Engineer: The target is a bacterial helix-turn-helix protein from Caudoviricetes: MDAKDLIKVINNTFDCNIKSTSRKRELVENRIIYAKIMHNTNIFTLSKIASYIDKDHATIIHYLKQHDNFFKYDDFYKTKYKKIQSLINDYKANYLKELNKCEFKVLRYETE

The starting antibody Fv is: VH: QITLKESGPTLVKPTQTLTLTCSFSGFSLTQPLEGVGWIRQPPGKALEWLALIDALNRKSHTTSLKTRLTISKDTSKNQVVLTMTNMDPVDTATYYCARSRVSMVGDPLPPDIWGQGTTVTVSS VL: ELVLTQPPSVSAAPGQKVTISCSGSSSKFADEDVSWYQQLPGTAPKLLIYDNMWRPSGIPDRFSGSKSGTSATLGITGLQTGDEADYYCGTEDESLRQPVFGGGTELTVL

Computed backbone of the complex, before any changes:
């Protein structure tokens, strides 16, 4: 999952800009969702995750700790997180489905 | 190692149609998020992005030339073809193809591996 | 339509540092990521920097990038005569959803 794709999904879903400087609780929650999903990929360093939203390494460490607490104890945050994760998973599945149609069609044509 | 190479005519008369082929290796347009774009550069001038096609056959064209450009692919041959109609002397340029990965929604990422380019002169 | 403005030329002596600026004509540029390309004489462009500050594999760390607001900067330290080239910034024009390039900067190493 590319950081730009995830940022677009979050911004569109919650009508926000997580790259902005606002400290509103709802926007900080959206940045925490971004950081957790990016970290779970195991592809990116914390510094690289931070750079895409104009934050530093220490901020991402803080966000990951806040995620664990909010996901356990804040039902509204948990609902937001699950919604984004579900949208990303559906998007990946649909992309792979469409790609397999293209590969399958080409393979059939060439082998037949 | 990813490589790309442009081929086609070096001289075209005004009003004729230019057809350029990009032959590439080291990746395939059967792979997720892969794409091939075209960029041109008039002599002594800046780079101009033209078009892109990706693994899902999604296409984009620069708006100023959209009616003149067609882009297509042959995935089995690892080739992408650019066609540009109604050529004019101002279209004289070096034409590059480049690997340009795309976002899942199809937005072009920066072209990262470029072909050597092919120079096309449009003259009567 | 987004226009990226670069100085036409810059120069510096071998071993010195130079910076090349890239300014966007729209405030929306503040939210876009910038790439930088080197074009040596008679060659194709080569990607130096992507996503404002990150180097592809094989690009030495004397090339650096940064971005603040509507201005992006390419920095080159330890200048070598082989750095003499044209340098282009690039980004996406969000309204057109297509790449756009700056006008280019000619670097001379004296």
């Amino acid at each position: 999952m590319d950081a730009k794709d995830l940022i677009k999904v979050i911004n569109n879903t919650f009508d926000c800009n997580i790259k902005s400087t606002s400290r509103k609780r709802e926007l900080v929650e959206n940045r925490i969702i971004y950081a957790k999903i990016m970290h779970n990929t195991n592809i990116f360093t914390l510094s690289k995750i931070a750079s895409y939203i104009d934050k530093d390494h220490a901020t991402i460490i803080h966000y990951l700790k806040q995620h664990d607490n909010f996901f356990k104890y804040d039902d509204f945050y948990k609902t937001k997180y699950k919604k984004i994760q579900s949208l990303i998973n559906d998007y990946k599945a649909n992309y792979l489905k469409e790609l397999n149609k293209c590969e399958f069609k080409v393979l059939r044509y060439e082998t037949e | 190692q990813i490589t790309l190479k442009e081929s086609g005519p070096t001289l075209v008369k005004p009003t004729q149609t230019l057809t350029l082929t990009c032959s590439f290796s080291g990746f395939s347009l059967t792979q997720p998020l892969e794409g091939v774009g075209w960029i041109r550069q008039p002599p002594g001038k800046a780079l101009e992005w033209l078009a892109l096609i990706d693994a899902l056959n999604r296409k984009s064209h620069t708006t100023s030339l959209k009616t003149r450009l067609t882009i297509s692919k042959d995935t089995s041959k690892n080739q992408v073809v650019l066609t540009m109609t109604n050529m004019d002397p101002v279209d004289t340029a070096t034409y590059y193809c480049a690997r340009s990965r795309v976002s899942m929604v199809g937005d072009p990422l920066p072209p990262d591996i470029w072909g050597q380019g092919t120079t096309v002169t449009v003259s009567s | 339509e987004l226009v990226l403005t670069q100085p036409p030329s810059v120069s510096a002596a071998p071993g010195q540092k130079v910076t090349i600026s890239c300014s966007g004509s729209s405030s929306k540029f503040a939210d876009e990521d910038v790439s930088w390309y080197q074009q040596l004489p008679g060659t194709a462009p080569k990607l130096l920097i992507y996503d404002n500050m990150w180097r592809p594999s094989g690009i030495p760390d004397r090339f650096s990038g940064s971005k603040s607001g509507t201005s992006a900067t390419l920095g080159i330290t330890g200048l070598q005569t082989g750095d003499e080239a044209d340098y282009y910034c690039g980004t996406e024009d969000e309204s057109l959803r297509q790449p756009v390039f700056g006008g280019g900067t000619e670097l001379t190493v004296l």

Analyst: Every structure and outcome here is a computed prediction, and none comes from an assay.

Engineer: Numbering sequentially along each chain, does heavy p.Pro32Val weaken predicted binding?

Analyst: Yes, it does. Heavy Pro32 in CDR-H1 rests against target Leu99, while the valine variant has no reliable placement on the target. Both residues are nonpolar, so proline's rigid ring may matter for shaping the loop. Proline stays.

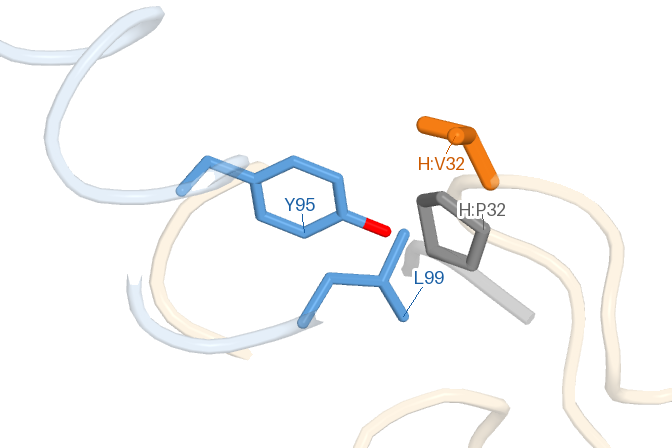
Heavy p.Pro32Val near target Tyr95 and Leu99, with the old side chain gray, the new one orange and target residues blue. Dashes in these pictures mark polar contacts in a single prediction; the discussion ignores those that don't recur across predictions.

Engineer: Assuming the light p.Asp51Leu variant were built, would it be expected to beat the best design so far?

Analyst: Probably not; it is predicted to fall short. Light Asp51 in CDR-L2 forms a salt bridge with target Lys4 and lies against target Tyr52, hydrogen bonding to it. The variant's contacts are uncertain, but leucine's side chain can make neither polar bond, which may explain the loss.

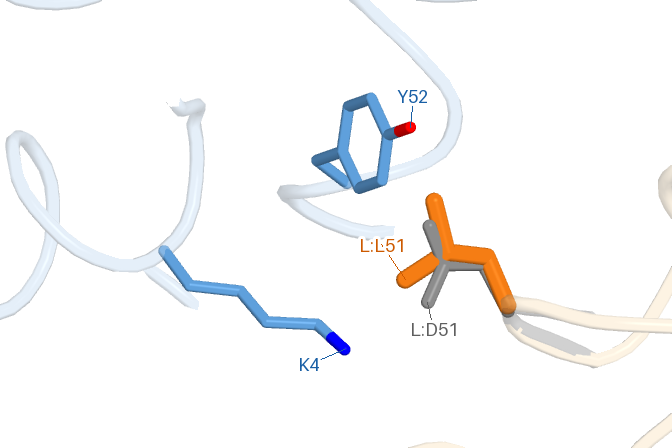
Light p.Asp51Leu, overlaid on the earlier pose, with target Lys4 and Tyr52.

Engineer: Say we engineer in light p.Trp54Phe. Predicted gain, loss, or no real change?

Analyst: A predicted loss. Light Trp54 in CDR-L2 covers target Ser47, Lys48 and Ser51 on a helix and hydrogen bonds to Ser51. No dependable pose emerges with phenylalanine, whose smaller ring lacks a hydrogen bond donor and plausibly suits this polar patch less well.

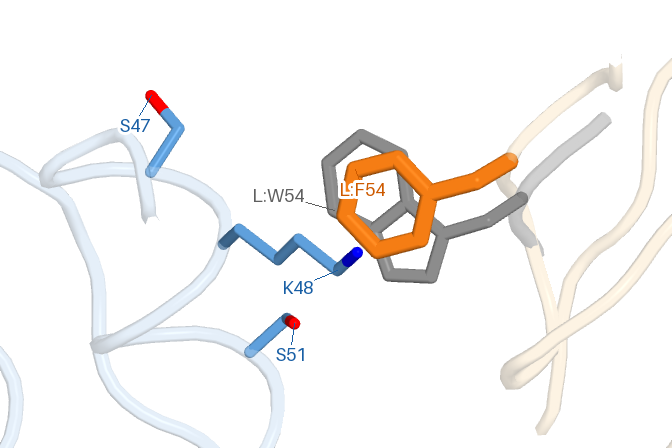
Light p.Trp54Phe with target Ser47, Lys48 and Ser51.

Engineer: Is the heavy p.Met104Phe variant modelled as a weaker or stronger partner?

Analyst: Weaker, by the prediction. Heavy Met104 in CDR-H3 nestles against target Asp5, Lys92 and Tyr95, with a backbone hydrogen bond to Asp5. The variant cannot be placed with confidence. A rigid ring may fit poorly where methionine can bend between two helices.

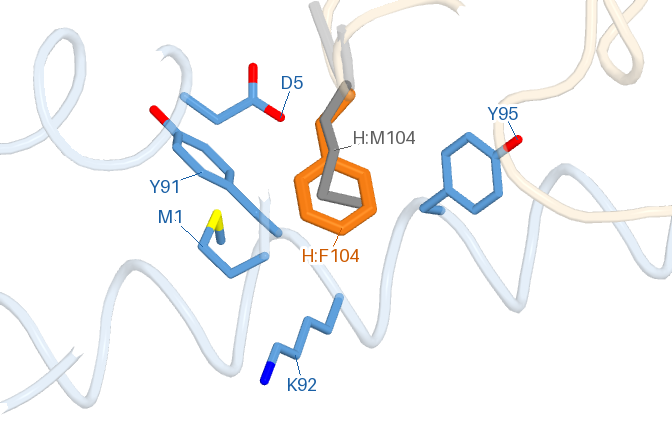
Heavy p.Met104Phe with target Met1, Asp5, Tyr91, Lys92 and Tyr95.

Engineer: Does heavy p.Met104Lys make the antibody a weaker predicted binder?

Analyst: Yes, weaker in the model, and its new contacts are unresolved. Lysine is flexible like methionine, but would bring a positive charge to a spot beside target Lys92 and Tyr95. I infer that the site prefers a side chain that is uncharged as well as pliable.

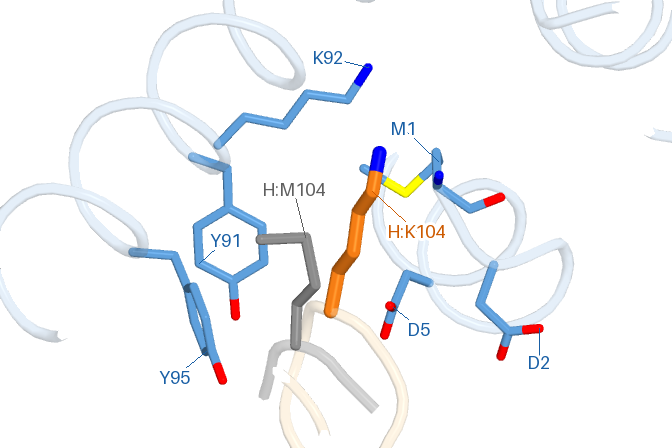
Heavy p.Met104Lys, overlaid on the earlier pose, near target Asp5, Tyr91, Lys92 and Tyr95.

Engineer: If light p.Asp31Tyr were built, would we expect it to outdo the best design so far?

Analyst: Probably not; computed binding is weaker. Light Asp31 in CDR-L1 makes a backbone hydrogen bond to Lys19 in a target loop, and the tyrosine variant has no trustworthy pose. A backbone bond could survive the swap, so that contact alone does not explain the result. Losing a negative charge near lysine may contribute.

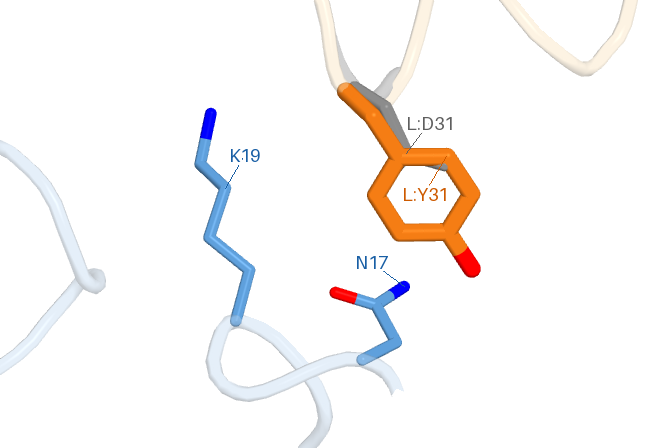
Light p.Asp31Tyr with target Asn17 and Lys19.

Engineer: Suppose we introduce heavy p.Thr30Ile. Does modelled binding gain, lose, or hold?

Analyst: It is predicted to lose. Heavy Thr30 in CDR-H1 only grazes target Leu99 and Glu103, and where isoleucine would sit is unclear. Such faint contacts offer no real explanation.

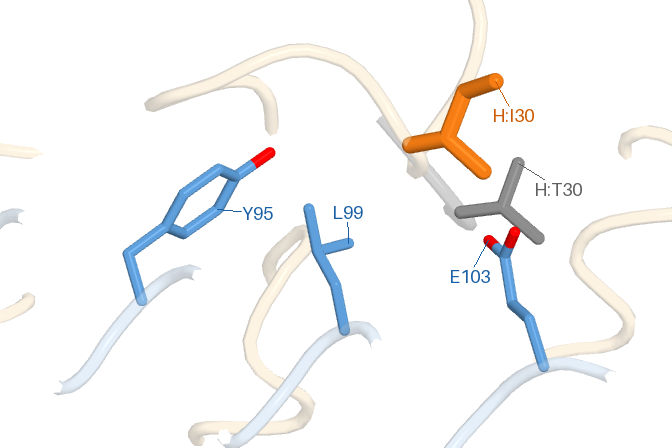
Heavy p.Thr30Ile with target Tyr95, Leu99 and Glu103.

Engineer: Is heavy p.Arg58Ser predicted to give a weaker or stronger partner?

Analyst: Weaker, it appears from the model. Heavy Arg58 in CDR-H2 just brushes target Tyr95, and the serine variant has no convincing placement, so the cause remains open. The starting sequence is still the best design so far.

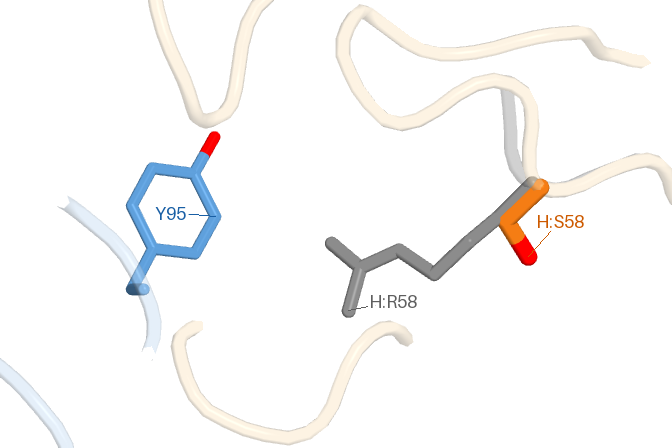
Heavy p.Arg58Ser, overlaid on the earlier pose, with target Tyr95.

Engineer: Does heavy p.Ser103Thr weaken computed binding?

Analyst: No, it is predicted to strengthen it. Heavy Ser103 in CDR-H3 hydrogen bonds to target Asp5, whereas threonine presses against that residue instead. Next door, heavy Met104 loses its contact with target Tyr95. Threonine's extra methyl may improve the fit or steady the loop enough to outweigh those losses. This becomes the best design so far.

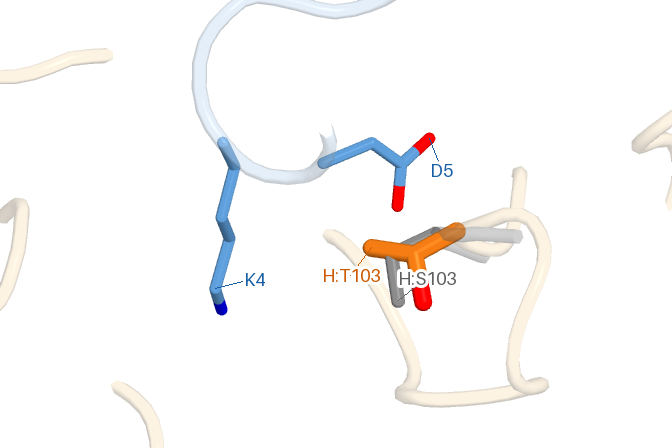
Heavy p.Ser103Thr with target Lys4 and Asp5.

Engineer: Assuming heavy p.Met104Arg were added, would it be expected to beat that design?

Analyst: Probably not; it is predicted to fall far short. Heavy Met104 now lies among target Met1, Asp5, Tyr91 and Lys92, keeping its backbone bond to Asp5. The arginine variant's pose is uncertain. Its bulky, charged tip may combine the drawbacks suspected for phenylalanine and lysine.

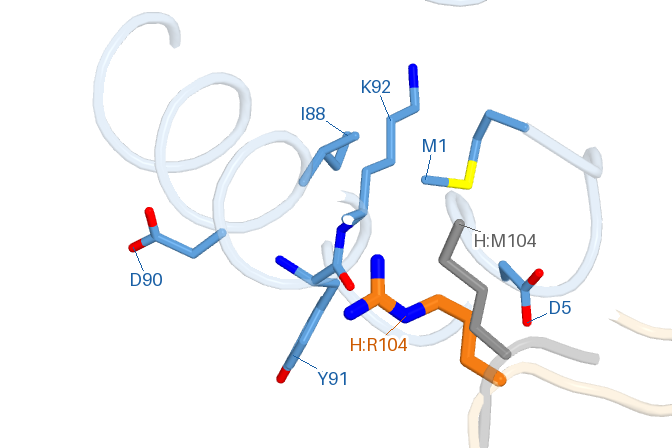
Heavy p.Met104Arg, overlaid on the earlier pose, near target Met1, Asp5, Tyr91 and Lys92.

Engineer: Say we put in heavy p.Leu56Ile. Gain, loss, or no real change in predicted binding?

Analyst: A predicted gain. Heavy Leu56 in CDR-H2 lies along a target helix at Tyr95, Glu98, Leu99 and Cys102, and isoleucine keeps all but Cys102. Elsewhere, heavy Met104 trades its packing against target Asp5 for Tyr95, and heavy Val105 settles against target Asp5 and Tyr91. The benefit may therefore be indirect, with the differently branched side chain letting CDR-H3 seat better. The mutation is carried forward alongside heavy Thr103.

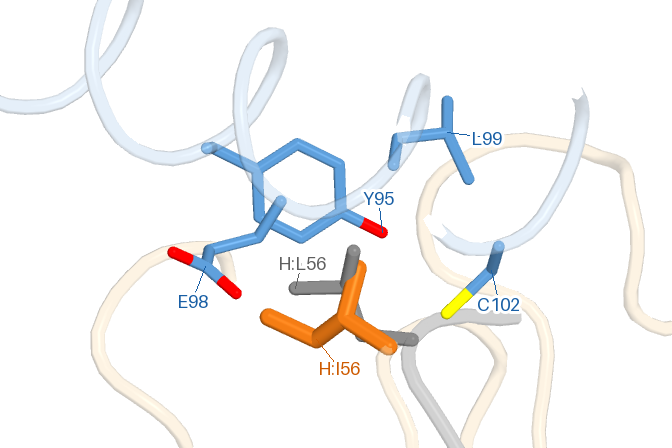
Heavy p.Leu56Ile with target Tyr95, Glu98, Leu99 and Cys102.

Engineer: Is the heavy p.Val105Leu variant a weaker or stronger partner in the predictions?

Analyst: Much stronger, as modelled. Like valine, leucine at this CDR-H3 position touches target Asp5 and Tyr91 and makes a backbone hydrogen bond to Asp5. The new contacts are on the other chain: light Glu32 forms a salt bridge with target Lys4, light Tyr50 leans on target Lys48, and light Trp54 meets target Ser47. Leucine's longer reach may adjust how the whole antibody sits. This is now the best design so far.

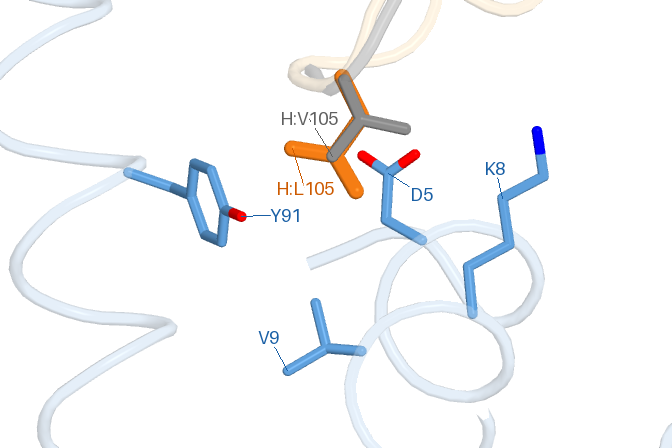
Heavy p.Val105Leu with target Asp5, Lys8, Val9 and Tyr91.

Engineer: Does light p.Glu94Val make it a weaker predicted binder?

Analyst: No, computed binding is about the same. Light Glu94 in CDR-L3 scarcely reaches target Lys8, and valine makes no consistent contact, so there seems little to lose or gain. The mutation is not kept.

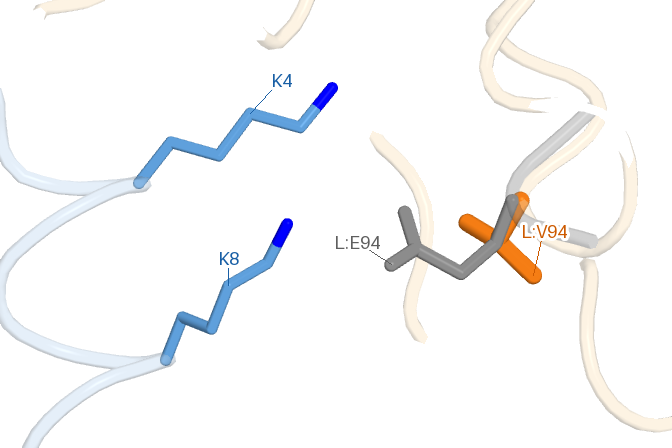
Light p.Glu94Val with target Lys4 and Lys8.

Engineer: Were heavy p.Met104Glu built, would it be expected to surpass the best design so far?

Analyst: Probably not; predicted binding is far weaker. Glutamate keeps the backbone bond to target Asp5 but loses methionine's contacts with target Met1, Tyr91, Lys92 and Tyr95, and the antibody shifts position. With both signs of charge and an aromatic ring faring worse, the site seems to favor a slim, flexible, nonpolar side chain. Methionine stays.

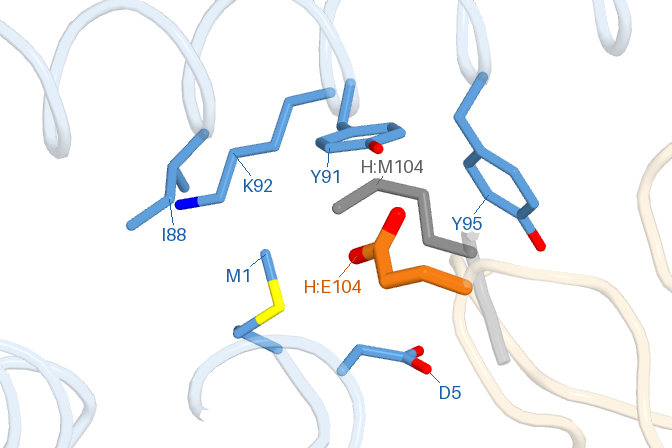
Heavy p.Met104Glu near target Met1, Asp5, Tyr91, Lys92 and Tyr95.

Engineer: Say we engineer in heavy p.Asp107Ala. Predicted gain, loss, or no real change?

Analyst: No real change is predicted. Heavy Asp107 in CDR-H3 touches target Lys4 and forms a salt bridge with target Lys8, but also sits close to the negative target Asp5. Alanine keeps only the Lys4 contact. Removing an attraction and a repulsion together may cancel out, and the mutation is not carried forward.

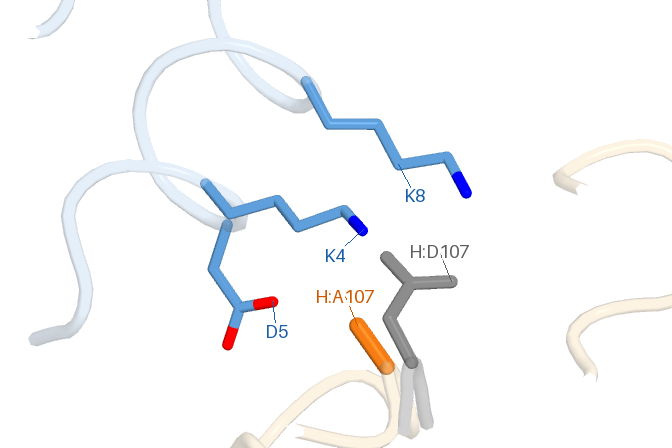
Heavy p.Asp107Ala with target Lys4, Asp5 and Lys8.

Engineer: Which design is best overall?

Analyst: The one with heavy p.Leu56Ile/p.Ser103Thr/p.Val105Leu. It is predicted to bind far better than the start, and its interface is modelled with confidence. Its sequence is: VH: QITLKESGPTLVKPTQTLTLTCSFSGFSLTQPLEGVGWIRQPPGKALEWLALIDAINRKSHTTSLKTRLTISKDTSKNQVVLTMTNMDPVDTATYYCARSRVTMLGDPLPPDIWGQGTTVTVSS VL: ELVLTQPPSVSAAPGQKVTISCSGSSSKFADEDVSWYQQLPGTAPKLLIYDNMWRPSGIPDRFSGSKSGTSATLGITGLQTGDEADYYCGTEDESLRQPVFGGGTELTVL

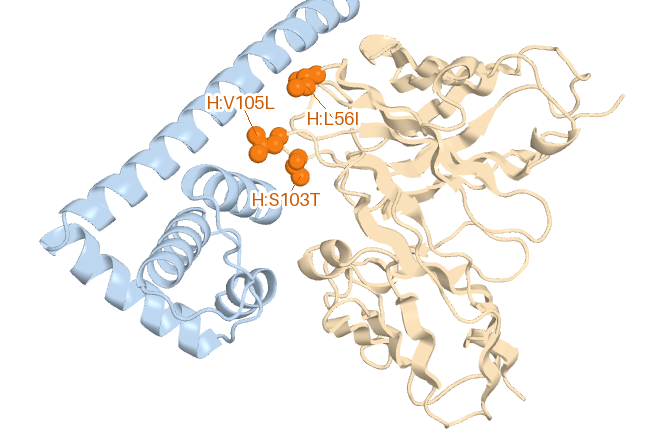
The whole final complex, with the target pale blue, the antibody pale orange and the side chains of heavy p.Leu56Ile/p.Ser103Thr/p.Val105Leu as orange spheres.

Engineer: What does this target want from a binder?

Analyst: The predictions favor a CDR-H3 fitted closely between target Asp5 and the helix bearing Tyr91, Lys92 and Tyr95. That means threonine at heavy 103, which hydrogen bonds to Asp5 in the final design, flexible methionine at heavy 104 and leucine at heavy 105. Farther along that helix, around target Tyr95 and Leu99, they favor nonpolar contact from heavy Pro32, Leu33 and Ile56.

On the light chain, they favor polar and aromatic partners. Acidic light Glu32 and Glu92 pair with target Lys4, and light Asp33 with target Lys19. Light Asp31 hydrogen bonds to target Asn17 and Lys19, and light Asp51 to target Tyr52, while light Tyr50 and Trp54 cover the patch around target Lys48.

They disfavor charge or an aromatic ring at heavy 104, large uncharged replacements for light Asp31 and Asp51, a smaller ring at light 54 and valine at heavy 32. Heavy Thr30 and Arg58 also seem worth keeping despite their faint contacts, whereas light 94 tolerates valine and heavy 107 alanine. The predicted gains all come from small changes in side-chain shape that preserve the chemistry already there.